# Side-chain swaps in a nanobody against ribosomal protein uL23

The target was bacterial uL23, a protein of the large ribosomal subunit.

Target sequence: MNKFDVIIKPLVTEKSMAEMENNKYTFQVAKNATKPEIKSAVEEIFNVKVEKVTTMNVRGKKKRQGATFGFTPSWKKAIVKLKEGSNTIEFFDSIQ

Starting nanobody (VHH) sequence: EVQLVESGGGVVQPGRSLRLSCAASGFRFVISLMHWVRQAPGKGLEWIGNIWFSGITEYNPSLKSLVTISRDDSTNTLYLQMNSLRAEDTAIYYCARSSPFAFSESHPLDGIDSWGKGTLVTVSS

Predicted structure:
Amino acid sequence: MNKFDVIIKPLVTEKSMAEMENNKYTFQVAKNATKPEIKSAVEEIFNVKVEKVTTMNVRGKKKRQGATFGFTPSWKKAIVKLKEGSNTIEFFDSIQ
Amino acid sequence: EVQLVESGGGVVQPGRSLRLSCAASGFRFVISLMHWVRQAPGKGLEWIGNIWFSGITEYNPSLKSLVTISRDDSTNTLYLQMNSLRAEDTAIYYCARSSPFAFSESHPLDGIDSWGKGTLVTVSS
């Protein structure tokens, strides 16, 4: 699986932002992605060293569809812990 | 330095299609979150949609059926395809980059940290 097919986007919540201080980064990943695939993809995309990958399935949200409700699809979440001494994950160049 | 340069604007007849391009430089485009935003005359900014490094797109629900955002990481180029153009689509169209840590679906413009100069699209007979 291509690395950009595995890692879909970062997830940004108050909890996930706080976890970044502990070298943990949270991503939406492909539903069928395995922990080794996620580790390899993150290391390649972001030039980091990964210690541990934790995955979980997340239930979709209720959404109003006219007079009724539907659900968004379920999706897979991954929490990736970086090794001590690894680079951090940066999404921007320096702005200095 | 971050540079975003839009092109492809001009005058187009109603009902026609138009593809805009944005050439990006000065940052690592392949891992970026990129947006299109427009501003009609006398109006505020309207977020059109975004595209993540994975190629996954999110759109303003009111425009979702009319637009497609794509990227070409080999040329550092962002695209906006617009179909079935109407007079109300007349606007300056901006390419933009945002912080993924500040992105919110309810306030999608809040995370934008870099803007292009814009390209004018005029839809008229």

The site on uL23 combined an N-terminal stretch (Ile7, Ile8, Lys9, Pro10 and Val12), nearby nonpolar and aromatic residues (including Phe4, Met20, Tyr25, Ile45 and Phe46) and the largely helical C-terminal segment from Ile89 to Gln96. All structures and binding effects described here were computed rather than measured, and may be mistaken.

Each round applied one or more swaps to the current lead, the best design up to that point. The first lead was the starting nanobody, which could not be placed reliably on the target. Residues are numbered sequentially along each chain, not by an antibody scheme.

## Round 1: p.Ile56Val, p.Ser98Glu and p.Asp113Gly

Binder Ile56 in CDR2 was shortened to valine, while in CDR3 Ser98 became glutamate and Asp113 became glycine. None of the original residues had assignable contacts. The variant came out behind in the prediction and was dropped. It also lacked a reliable placement, so no contact explained the loss.

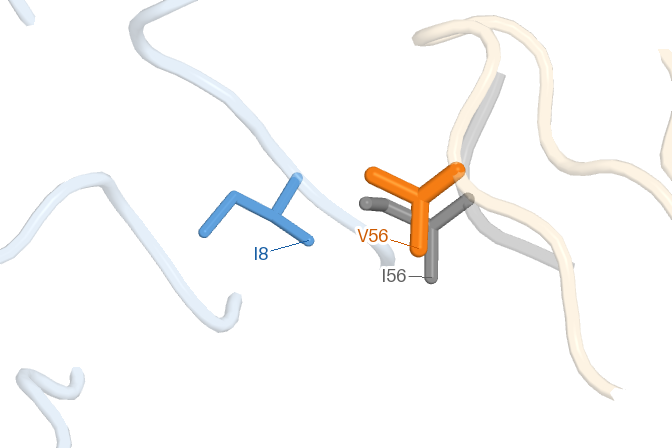
The p.Ile56Val swap, with the old side chain in gray, the new one in orange and target Ile8 in blue. Dashes in these pictures mark polar contacts in a single prediction; the text goes by what most predictions agree on, which may be fewer bonds.

## Round 2: p.Ile31Met

In CDR1, the branched Ile31, which had no established target partner, was exchanged for the more flexible methionine. Predicted affinity fell, and isoleucine stayed. The complex remained too uncertain to suggest a cause.

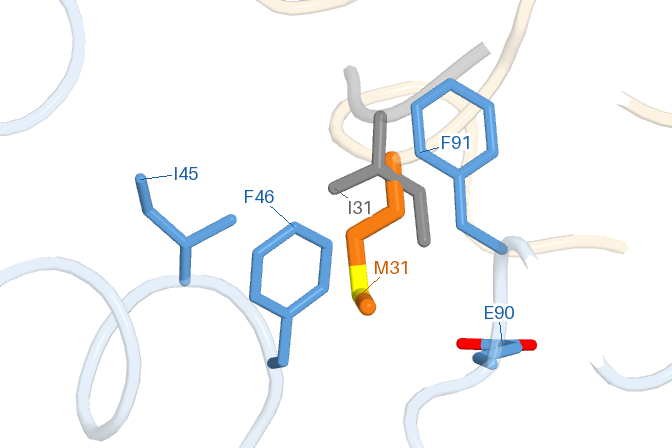
The p.Ile31Met swap with target Ile45, Phe46, Glu90 and Phe91.

## Round 3: p.Phe27Tyr, p.Phe53Ile and p.Pro100Leu

This round altered all three binder loops at residues without defined contacts, adding a hydroxyl to Phe27, replacing Phe53 with isoleucine and turning Pro100 into leucine. Predicted binding was weaker, and the set was discarded. No dependable binding geometry emerged, and the loss could not be assigned to any one swap.

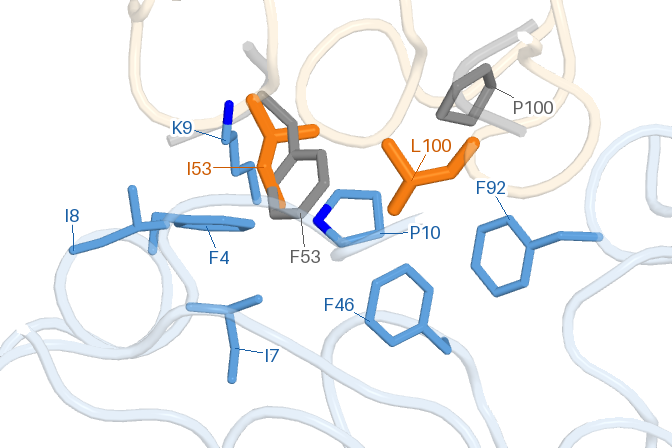
The p.Phe53Ile and p.Pro100Leu swaps with target Phe4, Ile7, Ile8, Lys9, Pro10, Phe46 and Phe92.

## Round 4: p.Gly26Arg

Gly26 in CDR1, with no known target contact, was given the long, positively charged side chain of arginine. Predicted affinity was essentially unchanged, so the current lead stood. The nanobody's position was still unresolved, leaving no evidence that the charge had found a partner.

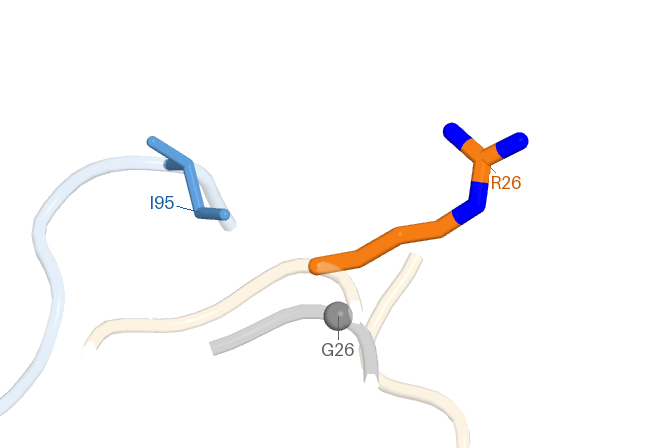
The p.Gly26Arg swap with target Ile95.

## Round 5: p.Val30Ile

Val30, another CDR1 residue without assignable contacts, was lengthened by one carbon to isoleucine. The variant came out about level in the prediction and was not kept. This conservative change left the placement as uncertain as before.

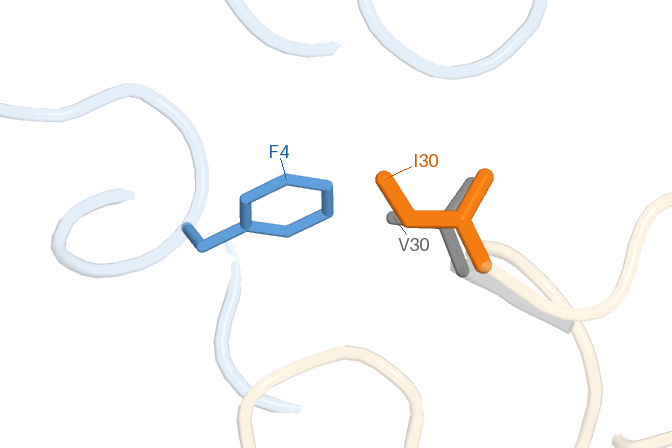
The p.Val30Ile swap with target Phe4.

## Round 6: p.Phe53Leu and p.Ser99Phe

Leucine replaced Phe53 in CDR2, and phenylalanine replaced Ser99 in CDR3. Neither old residue had a defined partner. Together the swaps were predicted to weaken binding, and both were set aside. Without a trustworthy complex, the reason remained unknown.

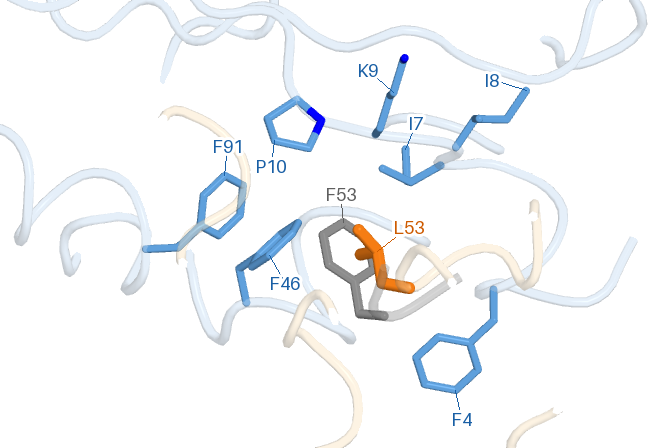
The p.Phe53Leu swap with target Phe4, Ile7, Ile8, Lys9, Pro10, Phe46 and Phe91.

## Round 7: p.Ser99Asn and p.Pro100Leu

The CDR3 neighbours Ser99 and Pro100, both without established contacts, became asparagine and leucine. The modelled interface improved, and this variant became the current lead.

The nanobody now had a defined position, with its Leu100 against target Phe46 and Phe91 and its Asn99 grazing target Phe92. Leucine suits such an aromatic patch, and removing proline also frees the backbone, so either effect may have helped seat the loop. However, Leu100 had been part of the losing set in round 3 and was never tested alone, so the gain belonged to the pair.

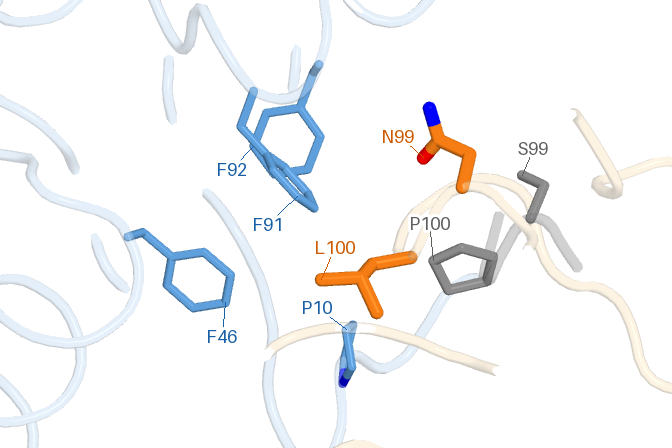
The p.Pro100Leu and p.Ser99Asn swaps with target Pro10, Phe46, Phe91 and Phe92.

## Round 8: p.Phe101Met

Binder Phe101 in CDR3, which rested against target Pro10, Met20, Tyr25 and Phe27, was changed to methionine. Predicted affinity fell, and phenylalanine was retained. The variant no longer had a reliable placement, suggesting that the rigid ring anchored this version of the interface better than a flexible chain could.

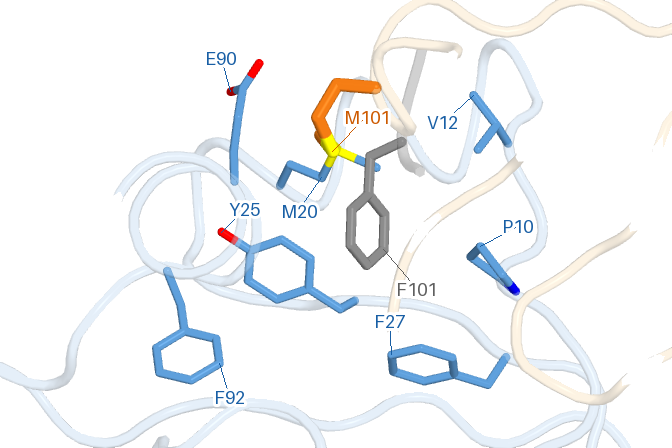
The p.Phe101Met swap with target Pro10, Val12, Met20, Tyr25, Phe27, Glu90 and Phe92.

## Round 9: p.Ile56Tyr

Ile56 in CDR2, which made only marginal contact with target Ile8, was replaced by tyrosine. Predicted binding was much stronger, and the swap was carried forward.

Tyr56 lay against both Ile8 and Lys9 of the target, probably because a broad ring could cover more of their aliphatic surface. Elsewhere, binder Ile31 gained contact with target Phe92 and a backbone hydrogen bond to target Gln96, while the backbone of binder Leu100 bonded to target Asp93. One swap in CDR2 thus appeared to settle the other two loops as well.

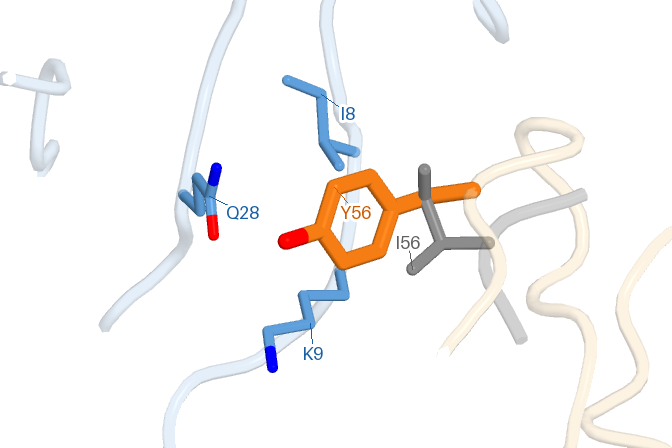
The p.Ile56Tyr swap with target Ile8, Lys9 and Gln28.

## Round 10: p.Ser98Thr, p.Asn99Arg and p.Phe101Met

In CDR3, Ser98 became threonine, Asn99 arginine and Phe101 methionine. Ser98 had no persistent contact, and Asn99 only brushed target Asp93. Phe101 touched target Pro10, Val12, Met20, Tyr25, Phe27, Ile89 and Asp93, with a backbone hydrogen bond to the last. The combination came out ahead in the prediction and became the current lead.

Arg99 lay along target Asp93 and Ser94 and hydrogen-bonded to the Asp93 backbone, while binder Arg28 gained contact with target Gln96. Thr98 found no steady partner. Met101 kept the backbone bond but no longer reached target Val12 or Phe27. Since methionine alone had lost in round 8, arginine's longer reach was a plausible source of the gain, although no variant isolated it.

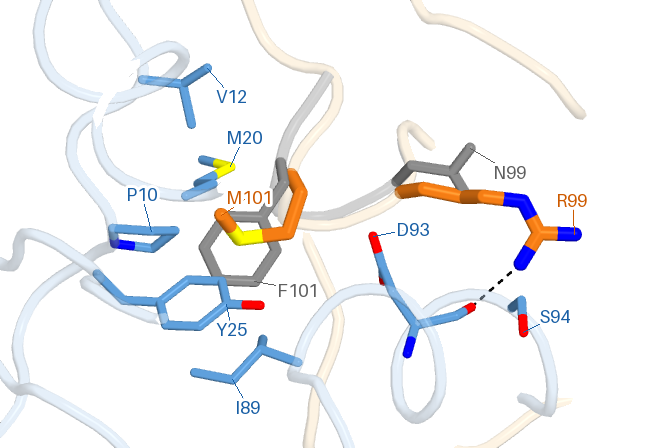
The p.Phe101Met and p.Asn99Arg swaps with target Pro10, Val12, Met20, Tyr25, Ile89, Asp93 and Ser94.

## Round 11: p.Asp113Gln

Asp113 in CDR3, which had no lasting contact with the target, was exchanged for neutral glutamine. The modelled interface deteriorated sharply, and aspartate stayed.

Gln113 had no steady target partner either. Binder Phe53 gained contact with target Phe46, but three hydrogen bonds disappeared, from binder Ile31 to target Gln96 and from binder Arg99 and Met101 to target Asp93. Asp113 may therefore have acted indirectly, by supporting the shape of CDR3.

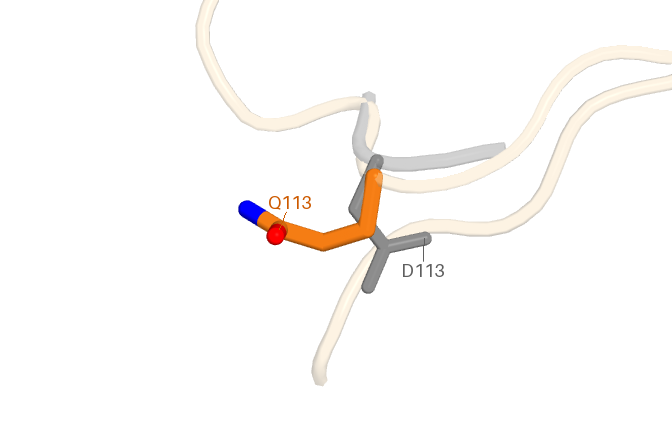
The p.Asp113Gln swap, with no target residue near enough to be drawn.

## Round 12: p.Ser54Met, p.Glu58Gly and p.Met101Arg

Binder Ser54, which touched target Ile8 and hydrogen-bonded to its backbone, became methionine. Binder Glu58, salt-bridged to target Lys9, became glycine. Arginine replaced binder Met101, which sat among target Pro10, Met20, Tyr25 and Ile89. Predicted affinity fell steeply, and the current lead was kept.

The variant could not be positioned reliably. Each swap offered a possible cause, since the set removed a hydrogen-bonding hydroxyl, deleted a charge pair and brought a charge to a largely nonpolar patch.

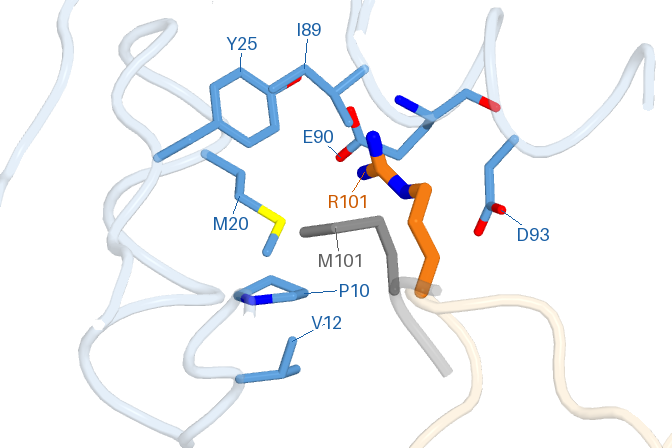
The p.Met101Arg swap, overlaid on the earlier design's pose, with target Pro10, Val12, Met20, Tyr25, Ile89, Glu90 and Asp93.

## Round 13: p.Tyr56Asn and p.Met101Val

Asparagine replaced binder Tyr56, which covered target Ile8 and Lys9, and valine replaced binder Met101 in the patch around target Pro10 and Met20. This variant came out far behind in the prediction and was rejected. Its binding geometry was undefined. Both new side chains were smaller and probably left nonpolar surface uncovered, though their effects could not be separated.

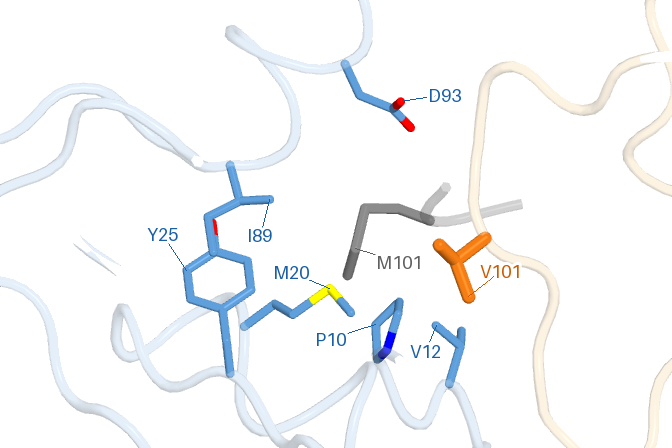
The p.Met101Val swap, overlaid on the earlier design's pose, with target Pro10, Val12, Met20, Tyr25, Ile89 and Asp93.

## Round 14: p.Met101Leu

Binder Met101, in contact with target Pro10, Met20, Tyr25 and Ile89 and bonded through its backbone to target Asp93, was changed to leucine. The swap was predicted to strengthen binding and entered the current lead.

Leu101 preserved the hydrogen bond and most of those contacts, giving up target Tyr25 while settling against target Glu90 and Asp93. Binder Phe53 also gained contact with target Ile8. Leucine is close to methionine in size but less flexible, and may have fitted this patch with less loss of freedom.

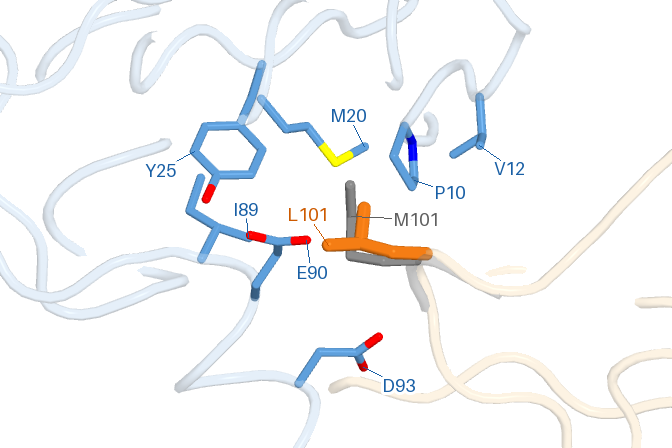
The p.Met101Leu swap with target Pro10, Val12, Met20, Tyr25, Ile89, Glu90 and Asp93.

## Round 15: p.Ser54Ile

Ser54 in CDR2, which sat against target Ile8 and hydrogen-bonded to its backbone, was swapped for isoleucine. Predicted binding was much weaker, so serine remained. No reliable complex was obtained. Isoleucine has no hydroxyl to offer the target backbone and probably crowded it, a reading that also fitted the methionine tried in round 12.

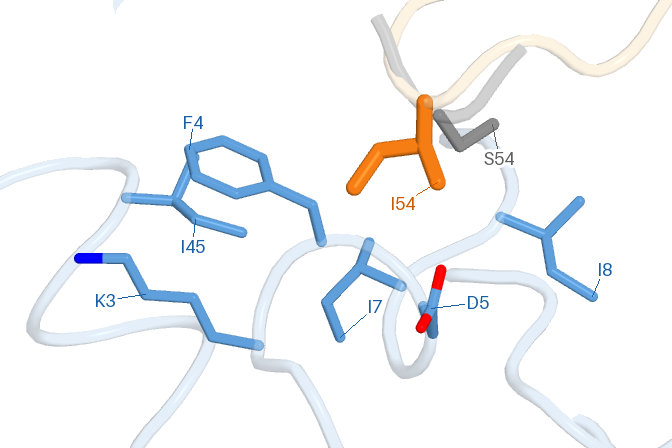
The p.Ser54Ile swap with target Lys3, Phe4, Asp5, Ile7, Ile8 and Ile45.

## Round 16: p.Thr98Ser, p.Arg99Ser and p.Ser106Gly

In CDR3, Thr98 and Arg99 reverted to serine, and Ser106 became glycine. Only Arg99 had steady contacts, by now including hydrogen bonds to the backbones of target Asp93 and Ser94. The set was predicted to weaken binding greatly and was dropped.

The nanobody lost its defined position. Serine was probably too short to replace arginine's bonds, although the other swaps could have contributed by loosening the loop.

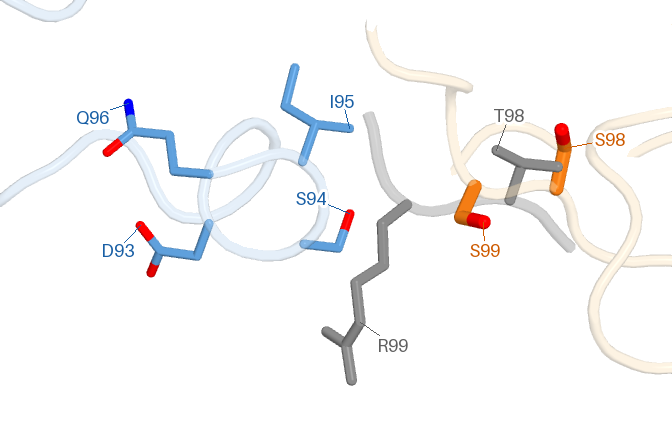
The p.Arg99Ser and p.Thr98Ser swaps with target Asp93, Ser94, Ile95 and Gln96.

## Round 17: p.Arg28Ser, p.Leu101Trp and p.Glu105Lys

Serine replaced binder Arg28, which touched target Phe92 and Gln96 and bonded to the Phe92 backbone. Tryptophan replaced binder Leu101 beside target Pro10, Met20 and Ile89, and lysine replaced binder Glu105, a salt-bridge partner of target Lys9. Predicted affinity fell sharply, and none of the swaps was kept.

New contacts could not be assigned. The lost hydrogen bond, the bulk of tryptophan and repulsion between the new lysine and target Lys9 were all plausible causes.

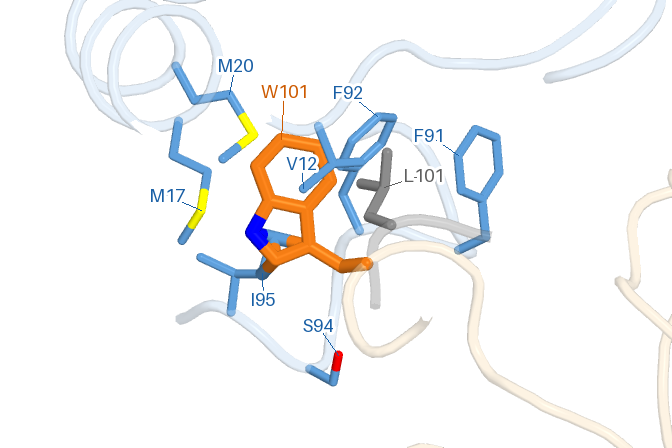
The p.Leu101Trp swap with target Val12, Met17, Met20, Phe91, Phe92, Ser94 and Ile95.

## The final design: p.Ile56Tyr, p.Ser98Thr, p.Ser99Arg, p.Pro100Leu and p.Phe101Leu

The lead from round 14 was the best design overall. It came out far ahead of the starting nanobody in the prediction, and its interface was modelled with confidence.

Final sequence: EVQLVESGGGVVQPGRSLRLSCAASGFRFVISLMHWVRQAPGKGLEWIGNIWFSGYTEYNPSLKSLVTISRDDSTNTLYLQMNSLRAEDTAIYYCARTRLLAFSESHPLDGIDSWGKGTLVTVSS

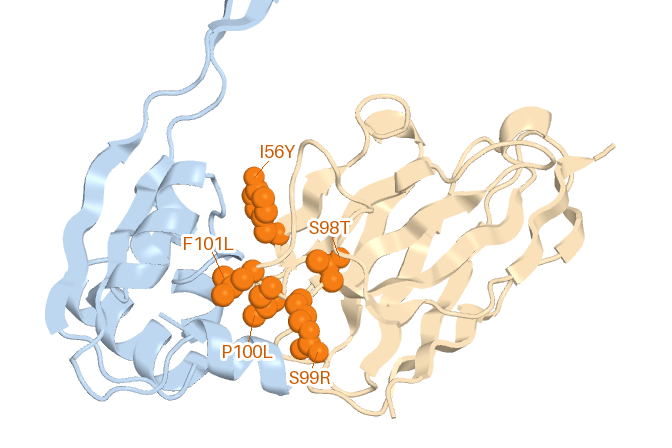
The final complex, with the target in pale blue, the binder in pale orange and side chains that differ from the start as orange spheres.

Along the target's N-terminal stretch, the predictions favored aromatic cover with well-placed polar groups. Binder Tyr56 over target Ile8 and Lys9 gave the clearest single gain, and binder Trp52 and Phe53 extended that cover to target Phe4, Ile7 and Pro10. A small hydrogen-bonding serine was preferred at binder position 54, while binder Glu58 and Glu105 both paired with target Lys9.

At the nonpolar patches and C-terminal segment, the predictions favored leucine at binder position 100, against target Phe46, and a hydrophobic residue at 101, against target Pro10, Met20 and Ile89. Leucine and phenylalanine each outperformed methionine at 101 but were never compared directly. The backbones at both positions bonded to target Asp93. Long hydrogen-bond donors, binder Arg28 and Arg99, reached the target backbone from Phe92 to Ser94, and binder Ile31 supplied nonpolar contact with target Phe4, Ile45 and Phe92.

The predictions argued against nonpolar bulk at binder position 54 and against replacing binder Asp113, despite its lack of steady target contact. On the less direct evidence of combined swaps, they also disfavored charged, short or very large residues at 101, shrinking Tyr56 or either arginine, and removing or reversing the negative charges facing target Lys9.